# Editing a minibinder against a Phenylobacterium host attachment protein

Target, the host attachment protein or a domain of it: MTDRIETLVILADGVQARGLAEHRRHGPLAELASWSLKADEHDRHWARRHGGTVNDRMGYGRDNVLEAPPAEAAEKRFLEGVAERINRSAAAGEFEKLVLMAPPRALGVLRHALKPAVSRRIEVTDDHERIKASAEDVRLILRDLRIPER

Starting binder: PKLSFKEFKLFFIEILKDIGATNLSEEQVDKYARMFYNILKEEKESNEEFFKEVAEEFVKQLLPKLDDEEEKQEIIDLIVLFMKDNHRDIHQ

A model of the two together, with the target as the first chain:
């Protein structure tokens, strides 16, 4: 038995992340509590609002003319933090292979922020939001991603 | 698309590596892979009790020196899960 994770599966969107461990290839996925990551409450609220602005935070009503670069920047900061943690985990030798499941924009941020050595450990990616999926659903998605030539 | 034997065999080889059954010849690997694929293809329903019996016999034959009951059960459970997944994909 080894304490190294065979495959680390990271689920993310702009405000949350989860990590699951595959300890045996094709085996069950175990939720990793230490990978339960959330953006700050203000940032999560801001990021989820379509067209939210600084004025909403300060009690000012606003139309959608001032679309909020802060929401996008906050999501980017969060995802860069997730990537930094992945980089540190890789440097500590905690996993062999990496799988990322996140919407296209989030994947882009993660890929850009991962070190080249870590990027080479990426086995497969999925460009959908899976943050609410059960561990069993994620396991089956991962199996589908691994079927050759599909 | 339904899971082909070729696709199944690639996954089967990964299972053999994981459980430490790596001293088999290429012909033996193909023979066991066909046995499992045919069993799964012929079963109309995902029959966990039957799959467990097949897994137990397989472990007995290929890992006769495995004495650790916890590890043995983990391997049996892995093979059963593998059989259920492949049964689903062969029949969909």
């Amino acid at each position: 038995m080894t304490d190294r994770i065979e495959t680390l599966v990271i689920l993310a969107d702009g405000v949350q992340a989860r990590g699951l461990a595959e300890h045996r290839r094709h085996g069950p996925l175990a939720e990793l509590a230490s990978w339960s990551l959330k953006a700050d409450e203000h940032d999560r609220h801001w990021a989820r609002r379509h067209g939210g602005t600084v004025n909403d935070r300060m009690g000012y009503g606003r139309d959608n003319v001032l679309e909020a670069p802060p929401a996008e920047a906050a999501e980017k900061r969060f995802l860069e933090g997730v990537a930094e943690r992945i980089n540190r985990s890789a440097a500590a030798g905690e996993f062999e292979k990496l799988v990322l499941m996140a919407p296209p924009r989030a994947l882009g941020v993660l890929r850009h922020a991962l070190k080249p050595a870590v990027s080479r450990r990426i086995e497969v990616t999925d460009d959908h939001e899976r943050i609410k999926a059960s561990a069993e659903d994620v396991r089956l998605i991962l199996r589908d991603l691994r079927i050759p030539e599909r | 698309p339904k899971l082909s034997f070729k696709e199944f065999k690639l996954f089967f080889i990964e299972i053999l590596k994981d459980i430490g059954a790596t001293n088999l010849s290429e012909e033996q690997v193909d023979k066991y892979a066909r046995m499992f694929y045919n069993i799964l293809k012929e079963e109309k329903e995902s029959n966990e009790e039957f799959f467990k019996e097949v897994a137990e016999e397989f472990v007995k034959q290929l890992l006769p020196k495995l004495d650790d009951e916890e590890e043995k059960q983990e391997i049996i459970d892995l093979i059963v899960l593998f059989m259920k997944d492949n049964h689903r994909d062969i029949h969909q």

Every structure and binding outcome described here is a computational prediction, not a measurement.

## Trial 1: N86D

Problem: Could N86D give the binder a tighter hold on the target?

Solution: Yes, a tighter hold is predicted. On binder helix 4, Asn86 hydrogen-bonds to target Arg143, whereas Asp86 forms a salt bridge with it. Pairing opposite charges seems to help in this sequence, and N86D is carried forward.

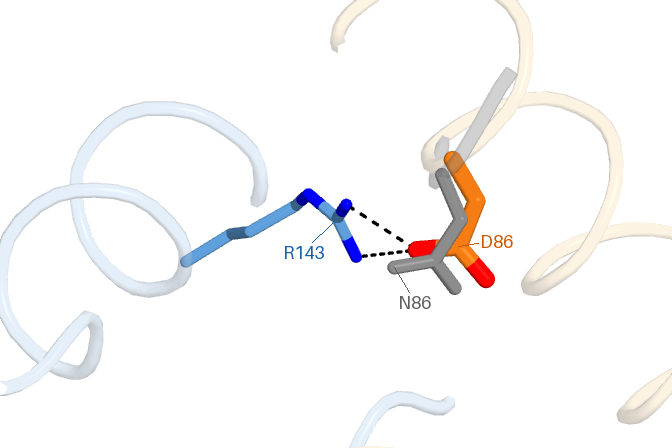
N86D beside target Arg143, with the old side chain gray, the new one orange and target residues blue. In every panel, a dashed line is a polar contact in that particular model; only those that persist from model to model count as bonds in the text.

## Trial 2: F11E, D18W and L81D

Problem: Would the variant with F11E, D18W and L81D bind less well than the running best?

Solution: Yes, far less well, by prediction. Beforehand, binder Phe11 rests against target His26, Arg143, Arg146 and Ile147, binder Asp18 pairs with target Arg24, and binder Leu81 touches target Gly27, Pro28 and Arg139. The variant cannot be placed reliably on the target, and no single edit can be blamed.

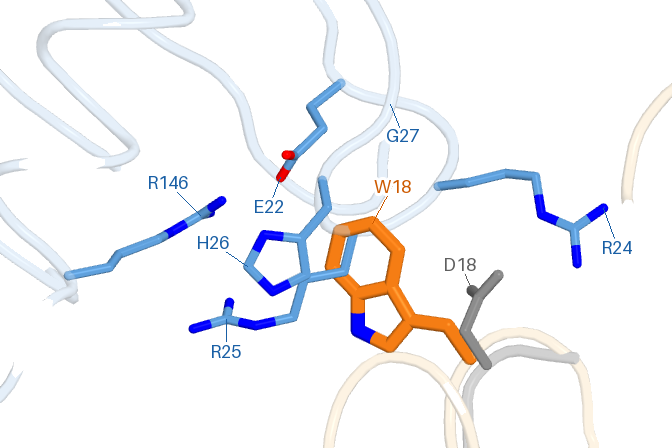
D18W near target Arg24, Arg25 and His26, with the variant laid onto the earlier pose.

## Trial 3: E7R

Problem: Does E7R make this a better binder?

Solution: No, predicted binding is about the same. On binder helix 1, Glu7 pairs with target Arg150, while Arg7 pairs with target Asp144 and Glu149 and hydrogen-bonds to the backbone of Ile147. Binder Phe11 loses some packing, so gains and losses may cancel. The edit is set aside.

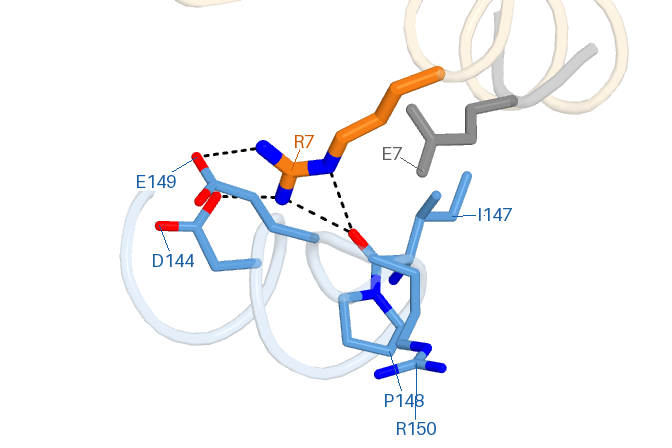
E7R among target Asp144, Ile147, Glu149 and Arg150.

## Trial 4: F11Y

Problem: Were the binder to carry F11Y, how would it fare relative to the running best?

Solution: Far worse, the prediction says. Tyr11, on binder helix 1, still lies against target His26, Arg143 and Ile147, and trades contact with Arg146 for a hydrogen bond to the Arg143 backbone. These contacts hardly explain the drop, though the added hydroxyl may be costly to bury.

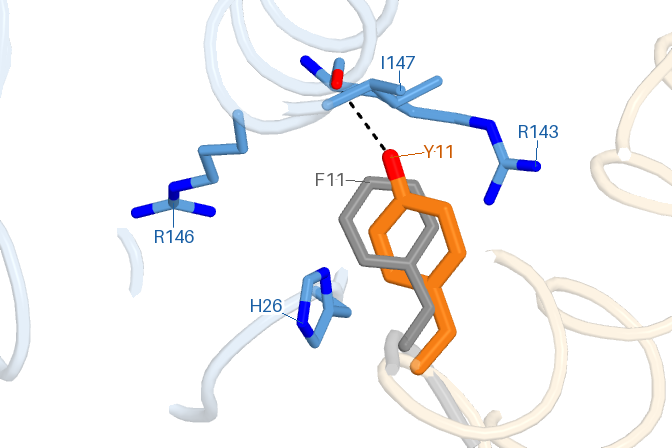
F11Y among target His26, Arg143, Arg146 and Ile147.

## Trial 5: E14S

Problem: How does E14S affect the thermodynamic favourability of binding?

Solution: It is predicted to go down. Glu14, on binder helix 1, lies along target Arg25 in a salt bridge and hydrogen-bonds to target His26. The shorter, neutral serine hydrogen-bonds to both, which probably cannot make up for the lost charge pair.

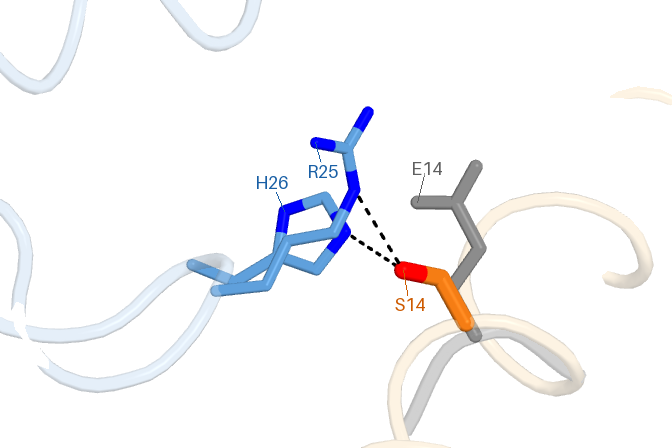
E14S beside target Arg25 and His26.

## Trial 6: E7R, F8L and E26D

Problem: Could E7R, F8L and E26D together tighten the binder's hold?

Solution: Yes, the modelled hold is tighter, and all three are carried forward. Binder position 7 again swaps target Arg150 for Asp144 and Glu149. Binder positions 8 (helix 1) and 26 (helix 2) make no lasting target contact before or after. Since E7R alone changes little, one or both probably help indirectly.

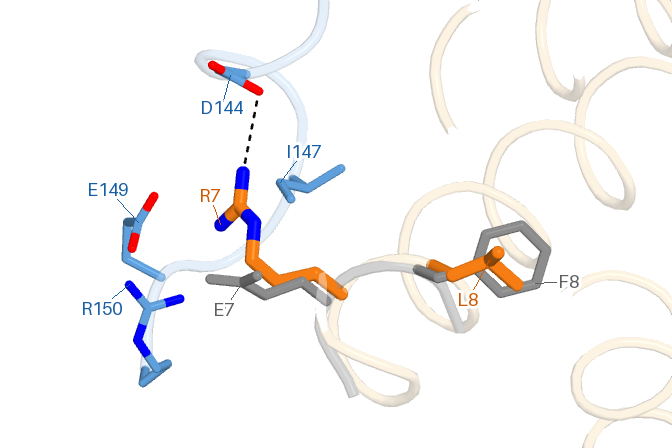
E7R and F8L with target Asp144, Glu149 and Arg150, the old binder laid onto the new pose.

## Trial 7: R7E

Problem: Would the R7E variant bind less well than the running best?

Solution: Yes, it is expected to bind far less well. Binder Glu7 returns to target Arg150, giving up the bridges to Asp144 and Glu149, and binder Glu74 loses its bridge to target Arg24. Arginine apparently matters once the binder has Leu8 and Asp26, and it stays.

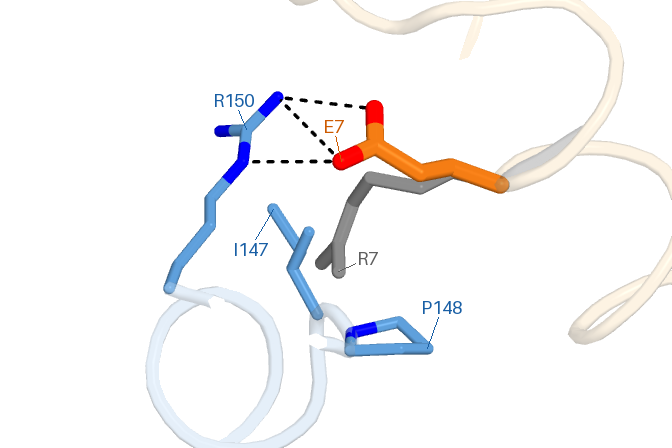
R7E near target Ile147, Pro148 and Arg150, the old binder laid onto the new pose.

## Trial 8: D18I

Problem: Does D18I improve the binder?

Solution: No, it is predicted to be a far worse one. Asp18, on binder helix 1, forms a salt bridge with target Arg24. Isoleucine nestles against target Arg24, Arg25 and His26, but nonpolar contact seems a poor substitute for negative charge beside this basic loop.

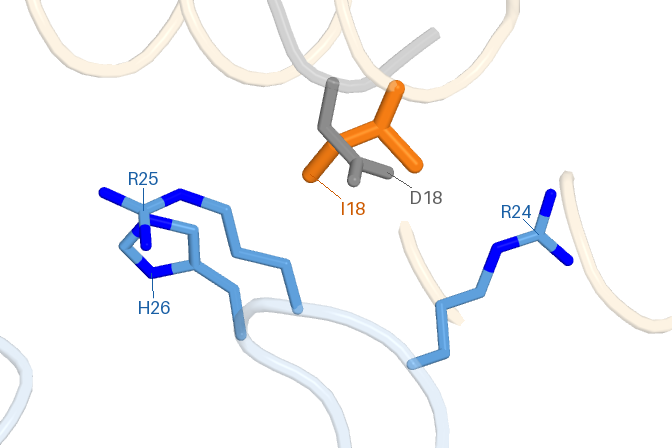
D18I beside target Arg24, Arg25 and His26.

## Trial 9: F11E

Problem: With F11E, how would the binder fare relative to the running best?

Solution: Likely worse, according to the prediction. Binder Phe11 rests against target Arg143 and Ile147, while glutamate offers only a salt bridge to Arg143. Binder Leu10 also loses touch with target Ile147. The ring's packing appears to be worth more than another charge pair.

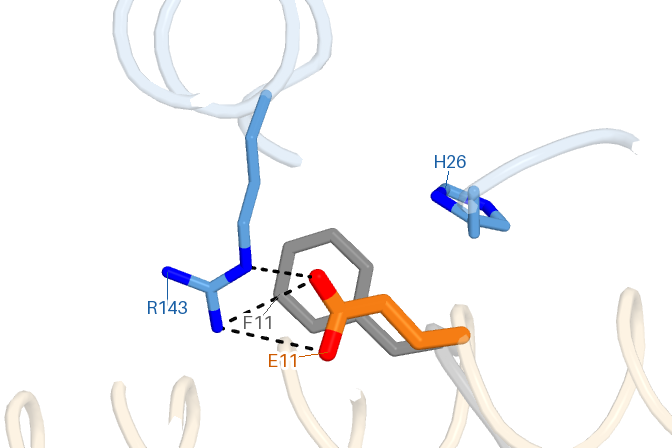
F11E near target His26 and Arg143, the old binder laid onto the new pose.

## Trial 10: E71Q

Problem: What does E71Q do to the favourability of binding?

Solution: The computed favourability falls. Glu71, on binder helix 4, forms a salt bridge with target Arg24. Glutamine is similar in size but neutral, and finds no stable partner on the target, suggesting that the charge is what counts.

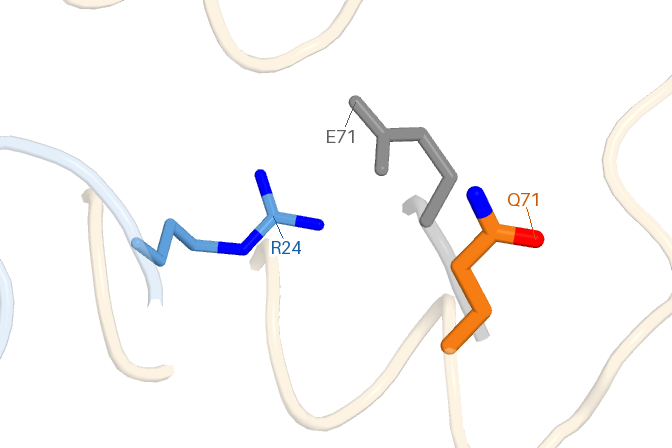
E71Q near target Arg24.

## Trial 11: D86N

Problem: Could D86N give the binder a firmer grip?

Solution: Yes, a firmer grip is predicted, and D86N is carried forward. Binder position 86 goes from a salt bridge with target Arg143 back to a hydrogen bond. That alone does not explain the contrast with trial 1, and the preference may depend on the binder edits adopted since.

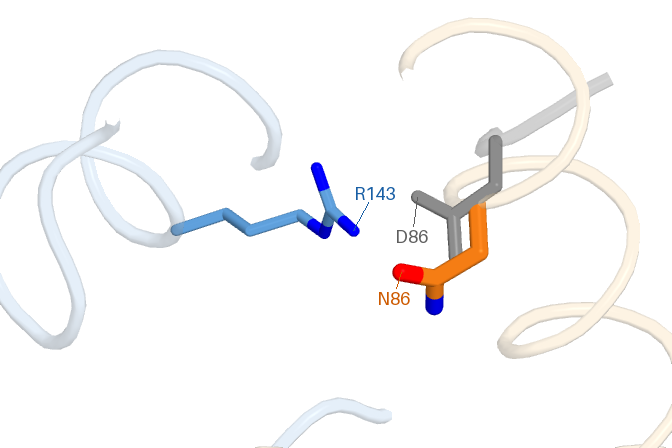
D86N beside target Arg143.

## Trial 12: F11Y, E71D and N86E

Problem: Would the variant with F11Y, E71D and N86E bind less well than the running best?

Solution: Yes, its predicted binding is far weaker. Binder Tyr11 keeps the ring's contacts, the shorter Asp71 loses target Arg24, and binder Glu86 forms a salt bridge with target Arg143. Trials 4 and 10 make the first two edits suspects, but their shares cannot be separated.

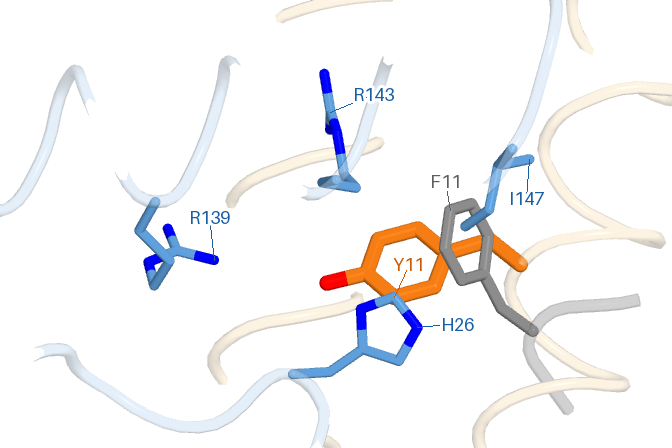
F11Y among target His26, Arg139, Arg143 and Ile147.

## Trial 13: F11E, E14M and D18Y

Problem: Do F11E, E14M and D18Y make a better binder?

Solution: No, a far worse one is predicted. Binder Glu11 gains a salt bridge to target Arg143, but binder Met14 and Tyr18 give up those to target Arg25 and Arg24. Methionine instead touches target Arg146, and tyrosine target Arg25 and His26. Removing acids beside the basic loop plausibly contributes, though no edit is isolated.

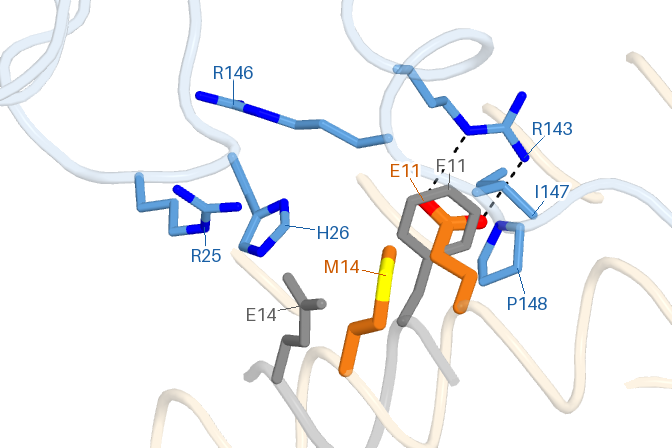
E14M and F11E among target Arg25, His26, Arg143, Arg146 and Ile147.

## Trial 14: D18L

Problem: Were the binder to carry D18L, how would it compare with the running best?

Solution: It is expected to fare far worse. Binder Leu18 leans on target Arg25 and His26 but loses Arg24, and binder Arg7 sheds contacts along target Ile147 to Glu149. As with isoleucine, a hydrophobic side chain seems unable to replace the aspartate's salt bridge.

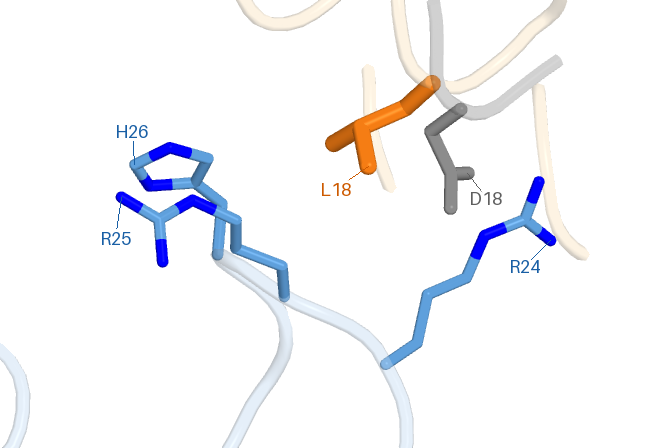
D18L beside target Arg24, Arg25 and His26.

## Trial 15: L3V, L10Y and E14K

Problem: How do L3V, L10Y and E14K affect the favourability of binding?

Solution: It drops steeply in the prediction. Along binder helix 1, Val3 loses leucine's contact with target Arg150, and Tyr10 trades target Ile147 for Pro148 and a hydrogen bond to the Arg146 backbone. Binder Lys14 touches target His26 but cannot form a salt bridge with Arg25. That charge reversal is a plausible cause, though it is not tested alone.

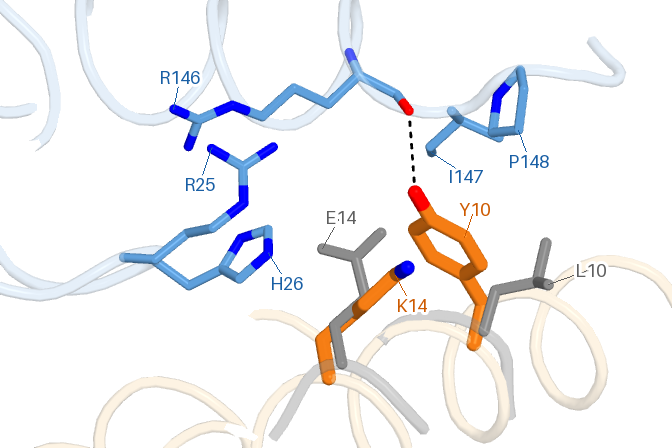
E14K and L10Y among target Arg25, His26, Arg146, Ile147 and Pro148.

## What the target wants

The best design comes from trial 11. It differs from the start by E7R, F8L and E26D, and is predicted to bind far better.

Its sequence: PKLSFKRLKLFFIEILKDIGATNLSDEQVDKYARMFYNILKEEKESNEEFFKEVAEEFVKQLLPKLDDEEEKQEIIDLIVLFMKDNHRDIHQ

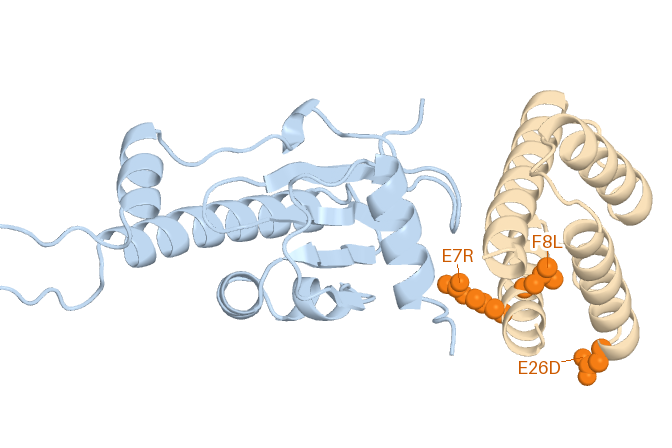
The final complex, target pale blue and binder pale orange, with side chains that differ from the start as orange spheres.

The predictions favor acidic side chains facing the target's basic loop: binder Glu14 for target Arg25, and binder Asp18 and Glu71 for target Arg24. They favor phenylalanine at binder position 11, against target His26, Arg143 and Ile147. At binder position 7 they favor arginine reaching target Asp144, when the binder also has Leu8 and Asp26.

On binder helix 4, Leu78 and Leu81 supply packing, while Glu74, Asp85 and Asp89 pair with target arginines, though none is tested alone. Binder position 86 meets target Arg143 and appears to depend on context, with asparagine preferred in the final sequence.

The predictions argue against tyrosine or glutamate at binder position 11, hydrophobic residues at 18, and losing the negative charge at 14 or 71.